# Designing a nanobody against an Oceanobacillus Ltp-like domain

The target is the putative host cell surface-exposed lipoprotein Ltp-like HTH region domain-containing protein from Oceanobacillus.

Target sequence: MSVSQENAIRQAESYLDFSAFSKSGLIEQLEYEGFSKEDATFAVENIEVDWRAQAVLHAESYLDFSGFSRSGLIDQLLYEGHSEADANYAAEQVGL

Starting nanobody, numbered sequentially: EVQLVESGGGLVQAGGSLRLSCVASGIHSKLYRTAWYRQPPGNERDWVATIRGEKTNYADSVKGRFTVSRDNAKNTLYLQMNSLEPEDTATYYCWDFTHSIWGQGTLVTVSS

Here is the predicted structure of the unmutated complex.
Amino acid sequence: MSVSQENAIRQAESYLDFSAFSKSGLIEQLEYEGFSKEDATFAVENIEVDWRAQAVLHAESYLDFSGFSRSGLIDQLLYEGHSEADANYAAEQVGL
Amino acid sequence: EVQLVESGGGLVQAGGSLRLSCVASGIHSKLYRTAWYRQPPGNERDWVATIRGEKTNYADSVKGRFTVSRDNAKNTLYLQMNSLEPEDTATYYCWDFTHSIWGQGTLVTVSS
């Protein structure tokens, strides 16, 4: 494992400590930080993440700061890159 | 440490325009997943818009009137507000999802 791959993993874990992400969203965040697509993808695929649980955390974060209708919340979660199944699951888990 | 500072608020007549700025500073402070929220006086905070990379999403109440954009060279998020209405009166906050931080807010007052 290269130094670049190790750094990408550490950055991915650091981001997850502060915020919820979809899988594609975390890869994009790492690319934006300056990691190659290859290293960002490697990092996200080499950490263990429950993406369905991430969708729930993401929904909770949105609801902490604003009200949303069920359809509005699902639309936002889909926009963030969560699957339709996970977005619907998350909406149900937060009571919408 | 990452810090966000909003600016550009003020008093404007209905139908007018304002552009708000949110400047980020600090190590690893690049704005990628950010949002604008607003809090009308005496009311709950409302989501306004989100930008993730080049992808944007807007609340129905501002769609077509507000545009969010980002200038990567200045590490600045913008909110262009057109066709302002008195109901847009609020303190506007930027939020960075990546670092879970708020700016201090900038007040926008729209008079009829």

All structures and outcomes here are computed predictions about the binding interface, not measurements.

## F to L at position 97

Problem: In CDR3, binder F97 packs against target Y62, and its backbone hydrogen-bonds to target S19. Could leucine give the target a stronger predicted partner than our first reference, the starting nanobody?

Solution: No, a roughly equivalent one, so the reference stays. L97 loses the packing but keeps the backbone bond, suggesting the ring is dispensable.

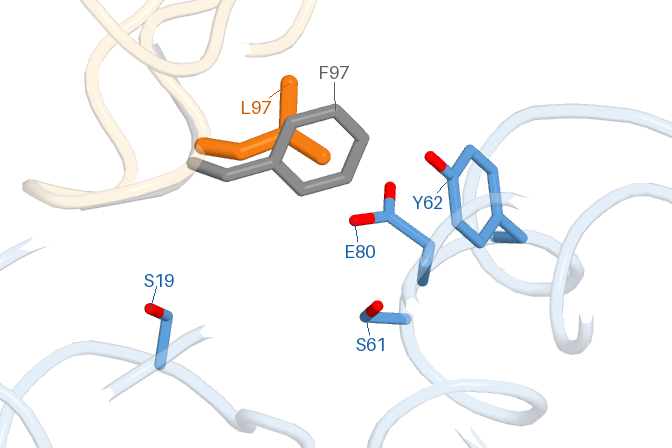
F to L at position 97 (old side chain gray, new orange), with target S19 and Y62 in blue. The close-ups each come from a single predicted structure, whose polar contacts are dashed; the text counts only contacts that most of the models share.

## F to Y at position 97, T to V at 98

Problem: Beside binder F97, T98 packs against target Y15 and hydrogen-bonds to Q29. Is this candidate a stronger or weaker predicted binder than the reference?

Solution: Neither; it is about equivalent and is set aside. Y97 only grazes the target, while V98 keeps the packing but has no hydroxyl for bonding. Those losses apparently cost little.

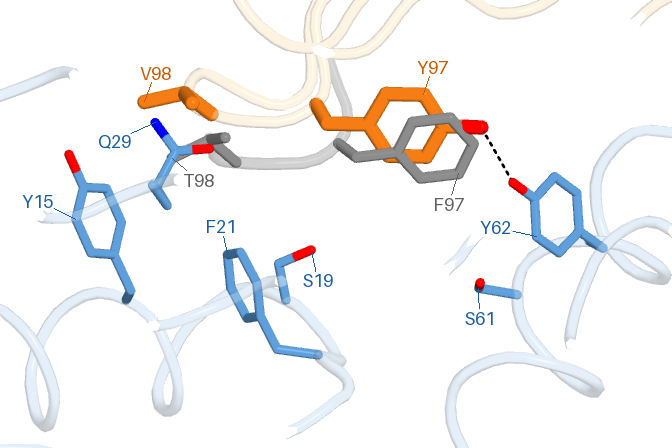
F to Y at 97 and T to V at 98, with target Y15, Q29 and Y62.

## R to M at position 33, R to H at 52, W to L at 95

Problem: Binder R33 (CDR1) hydrogen-bonds to target S19, A20 and H58, packs against F21 and salt-bridges E80. Binder R52 (CDR2) salt-bridges target E28 and E80, and binder W95 (CDR3) rests on target F65. What's the predicted effect on binding?

Solution: Negative. No reliable pose emerges. Removing two arginines from an acidic patch may contribute, though no substitution is isolated.

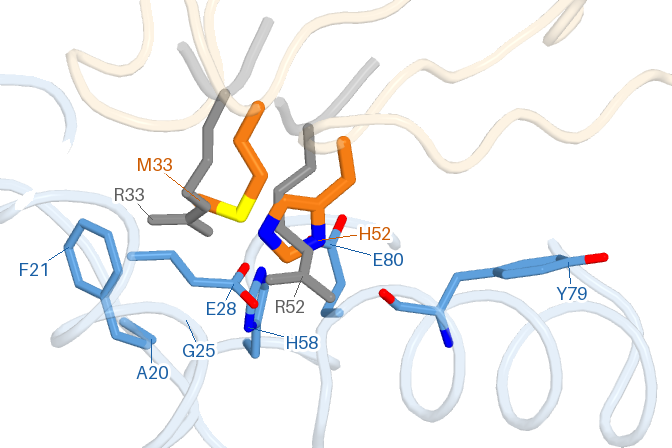
R to M at 33 and R to H at 52, with target E28, H58 and E80.

## Y to F at position 32, R to Y at 33, S to N at 100

Problem: Binder Y32 lies against target E28, Q29 and Y32, hydrogen-bonding to E28. Binder R33 reaches target H58 and E80, and binder S100 bonds to target F18's backbone. Predicted verdict?

Solution: Beneficial, and this becomes the reference. F32 keeps the packing without the bond, while N100 makes little contact. Y33 packs against target F21 and E80 and hydrogen-bonds to H58 and E80. That combination of ring and hydroxyl may help, but the three substitutions share the credit.

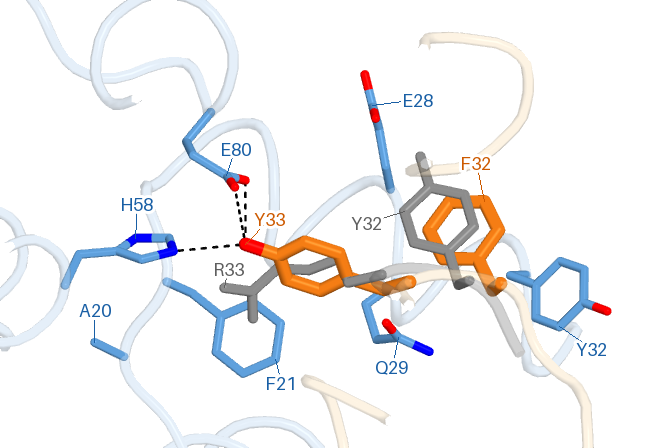
Y to F at 32 and R to Y at 33, with target F21, Q29, H58 and E80.

## F to K at position 32, R to G at 52, K to R at 55

Problem: Binder F32 packs against target E28, Q29 and Y32. Binder R52 and K55 both salt-bridge target E28, and R52 also pairs with E80. Is predicted affinity left intact?

Solution: No, it drops, and the pose changes. K32 takes over the bridges to target E28 and E80, R55 pairs with target D75, and G52 hardly makes contact. The new charge pairs apparently cannot replace the original arrangement.

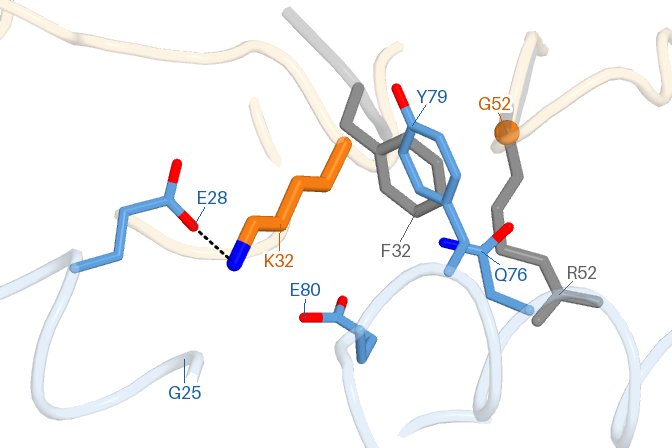
F to K at 32 and R to G at 52, old binder overlaid on the new pose, with target E28 and E80.

## I to V at position 51

Problem: Binder I51, in CDR2, only brushes target Y79. Could valine make a stronger predicted partner?

Solution: Yes, a stronger one, and it becomes the reference. V51 is just as peripheral, so the contacts don't explain the gain.

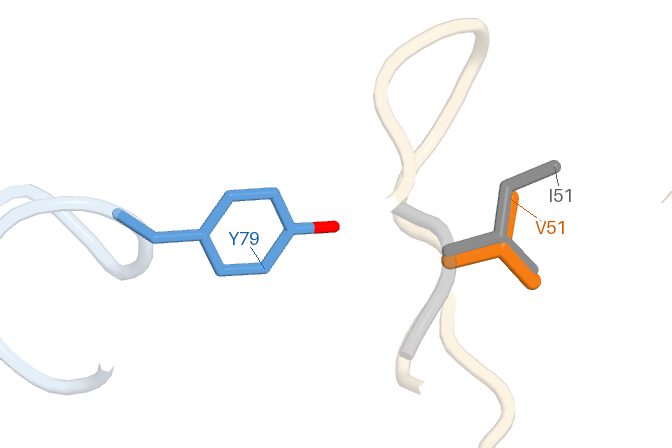
I to V at 51, with target Y79.

## Y to W at position 33, K to R at 55

Problem: Binder Y33 hydrogen-bonds to target H58 and E80, while binder K55 salt-bridges target E28. Stronger or weaker in the prediction?

Solution: Far weaker, with no dependable pose. Both side chains grow, so crowding is possible, but their effects are not separated here.

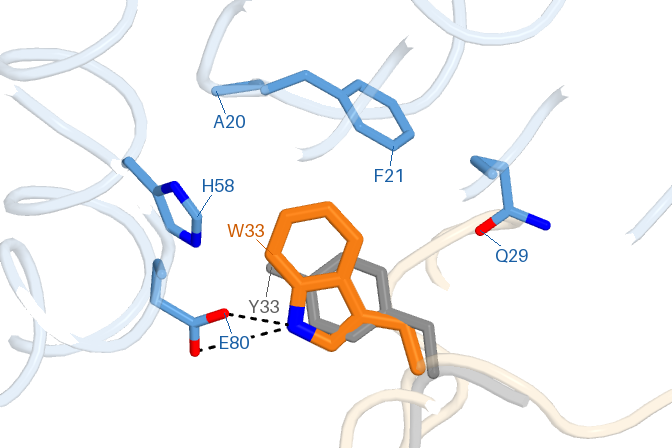
Y to W at 33, with target F21, H58 and E80.

## F to L at position 32, N to R at 57, F to L at 97

Problem: Binder F32 covers target E28, Q29 and Y32, and binder F97 meets target Y62. In CDR2, N57 hydrogen-bonds to target Q76 and packs against Y79. What's the expected effect on binding?

Solution: Negative. R57 keeps its bond and adds packing, but L32 reaches only target Y32. L97 was neutral alone, which casts suspicion on the other two substitutions.

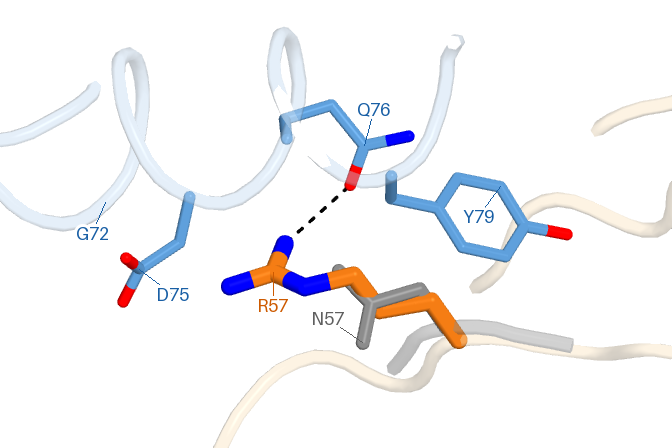
N to R at 57, with target D75, Q76 and Y79.

## W to N at position 95, F to L at 97

Problem: In the reference, binder W95 merely skims target S61, while binder F97 contacts target S19 and Y62. Predicted verdict?

Solution: Highly beneficial, and this is the new reference. N95 makes no lasting contact, and L97 keeps its backbone bond. Elsewhere, binder Y37 regains packing on target S66, and binder T50 its bond to target Q76. Shedding bulk may let the nanobody settle better. L97 alone was neutral in an earlier background, which hints at N95 or the pairing.

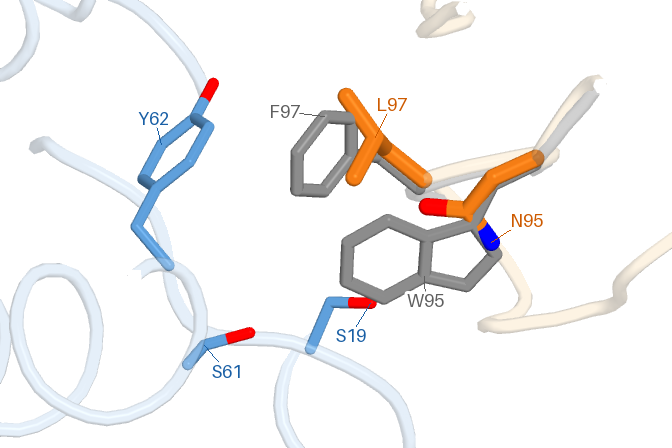
W to N at 95 and F to L at 97, with target S19, S61 and Y62.

## N to P at position 57

Problem: Binder N57 now hydrogen-bonds to target D75 and Q76. Does proline leave predicted affinity intact?

Solution: No, it drops sharply. P57 packs against target Q76 and Y79 but makes neither bond, and binder T50 loses its bonds to those two residues. Proline has no hydrogen-bond donor and may also distort the backbone.

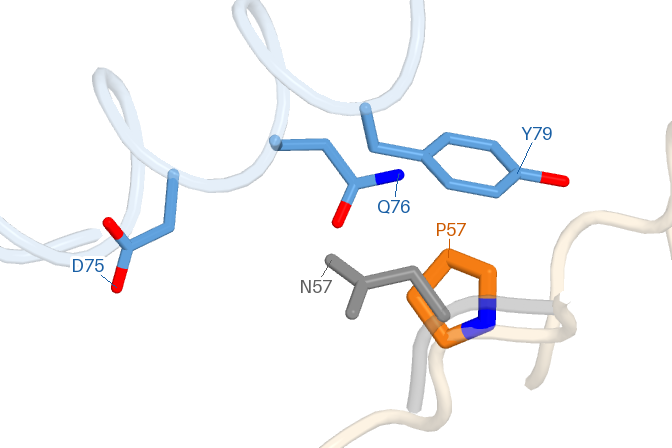
N to P at 57, with target D75, Q76 and Y79.

## R to K at position 52, N to H at 57

Problem: Binder R52 bridges target E28 and E80, and binder N57 bonds to target D75 and Q76. Could this candidate be a stronger predicted partner?

Solution: No, a much weaker one. K52 keeps the charge but neither salt bridge, and H57 loses the bond to target D75. Arginine's broad, forked tip probably spans the two glutamates better, though either substitution could be responsible.

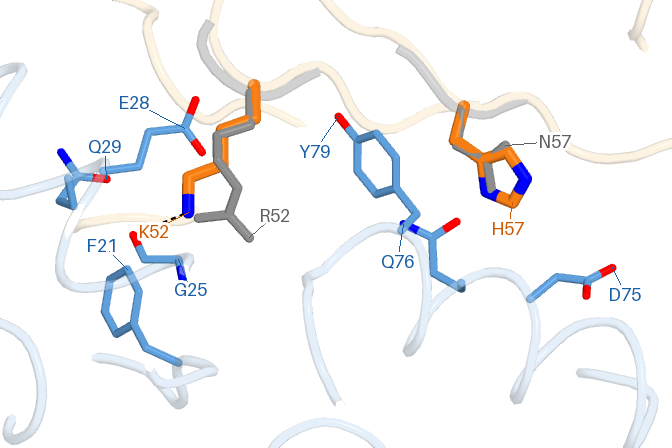
R to K at 52 and N to H at 57, with target E28, D75 and Q76.

## Y to M at position 33, N to L at 57

Problem: Binder Y33 bonds to target H58 and E80, and binder N57 to target D75 and Q76. Stronger or weaker in the model?

Solution: Far weaker, and no convincing pose forms. Both replacements are nonpolar, so lost hydrogen bonding is a plausible cause.

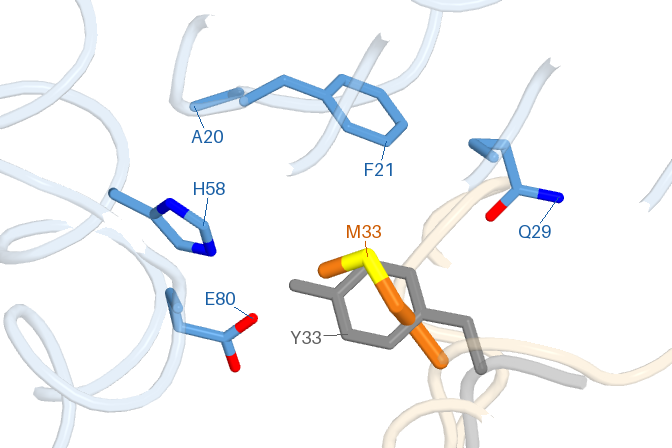
Y to M at 33, with target F21, H58 and E80.

## K to M at position 30, R to H at 52

Problem: Binder K30, in CDR1, lies against target Y32, while binder R52 pairs with target E28 and E80. What's the predicted effect on binding?

Solution: Strongly negative. M30 makes only glancing contact. H52 hydrogen-bonds to target E80 but forms no salt bridge, probably being too short and mostly uncharged. Either loss could matter.

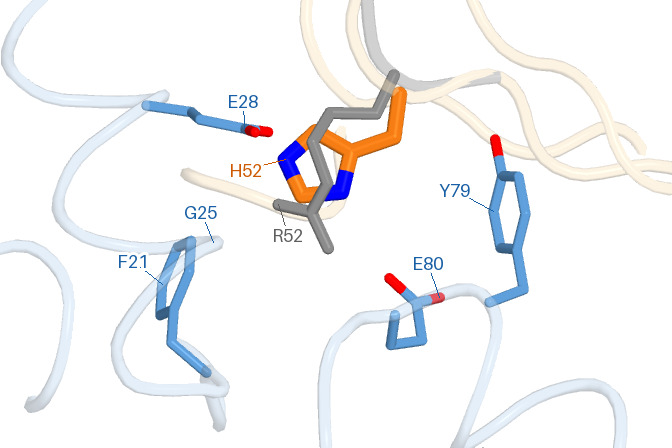
R to H at 52, with target E28, Y79 and E80.

## Y to R at position 33

Problem: Binder Y33 packs against target F21 and bonds to H58 and E80. Predicted verdict on restoring the starting arginine?

Solution: Very detrimental. R33 salt-bridges target E80 and bonds to S19 and H58, but binder W47 and T50 lose contact with target Y62. This isolates tyrosine's advantage, which may lie in how it seats the neighboring residues.

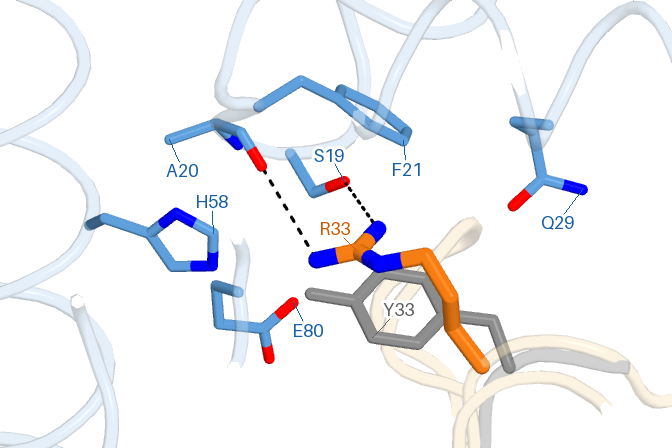
Y to R at 33, with target S19, H58 and E80.

## Y to W at position 33

Problem: Binder Y33 bonds to both target H58 and E80. Does tryptophan alone leave predicted affinity intact?

Solution: No, it falls steeply. W33 packs more widely and bonds to target E80, but loses the H58 bond, and binder W47 again leaves target Y62. The site seems to need tyrosine's particular size and hydroxyl.

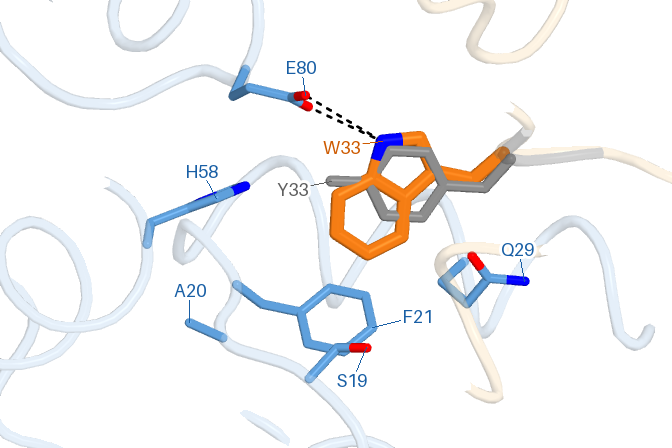
Y to W at 33, with target F21, H58 and E80.

## F to P at position 32, T to V at 50

Problem: Binder F32 covers target E28, Q29 and Y32. In CDR2, T50 hydrogen-bonds to target Y62 and Q76. Could this pair make a stronger predicted partner?

Solution: No, a far weaker one. P32 touches only target Y32. V50 has threonine's shape without its hydroxyl and loses both side-chain bonds. Each loss plausibly contributes.

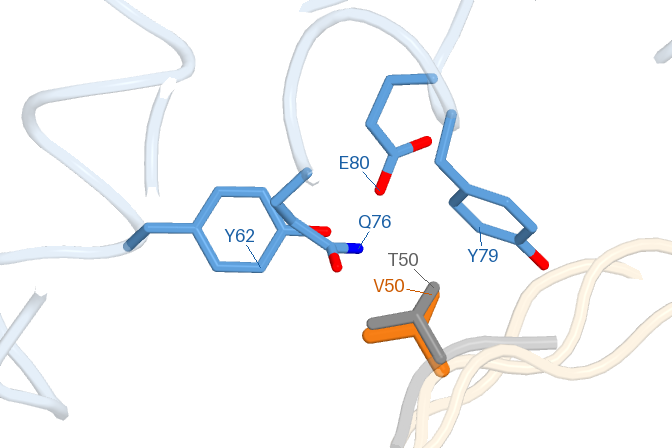
T to V at 50, with target Y62, Q76 and Y79.

## F to K at position 32, T to L at 98

Problem: Binder F32 and T98 both pack against target Q29, and T98 also hydrogen-bonds to it. Stronger or weaker predicted binding?

Solution: Much weaker, with no trustworthy pose. Losing the ring at 32 may hurt, as may leucine's bulk at 98.

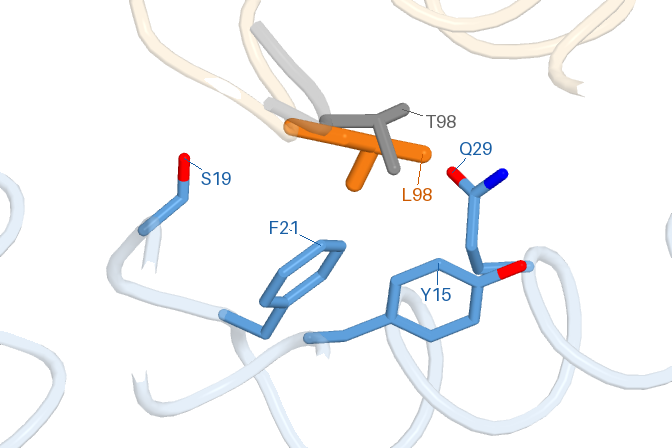
T to L at 98, overlaid on the reference pose, with target Y15 and Q29.

## What the target wants

The best design carries F32, Y33, V51, N95, L97 and N100. Its modelled interface is confident, and it is predicted to bind far better than the start.

Final sequence: EVQLVESGGGLVQAGGSLRLSCVASGIHSKLFYTAWYRQPPGNERDWVATVRGEKTNYADSVKGRFTVSRDNAKNTLYLQMNSLEPEDTATYYCNDLTHNIWGQGTLVTVSS

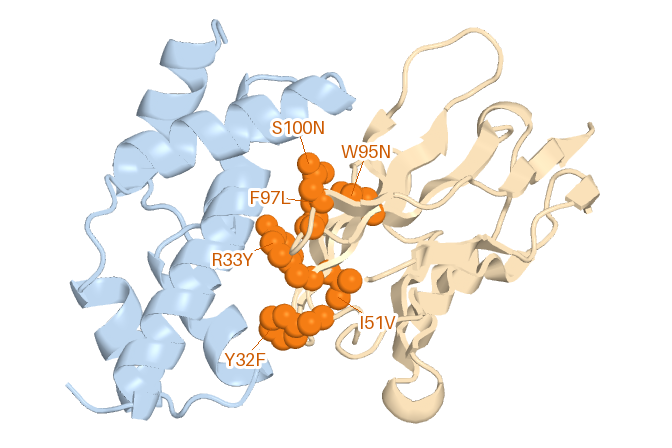
The final complex, with target pale blue, binder pale orange and substituted side chains as orange spheres.

The predictions most clearly favor tyrosine at binder position 33, against target F21, H58 and E80, and asparagine over proline at 57, bonding to target D75 and Q76. Combined substitutions also point to arginine at 52 for target E28 and E80, an aromatic ring at 32 over target Q29 and Y32, and threonine's hydroxyl at 50 for target Y62 and Q76.

Binder framework residues Y37, R45, W47 and W102, never varied, pack around target F65 and F68. Valine is favored at binder position 51, as is the smaller pair N95 and L97.

The predictions advise against arginine or tryptophan at 33, shortening R52, and stripping the polar groups from 50 or 57. Extra packing or a new salt bridge does not reliably make up for disturbing this network.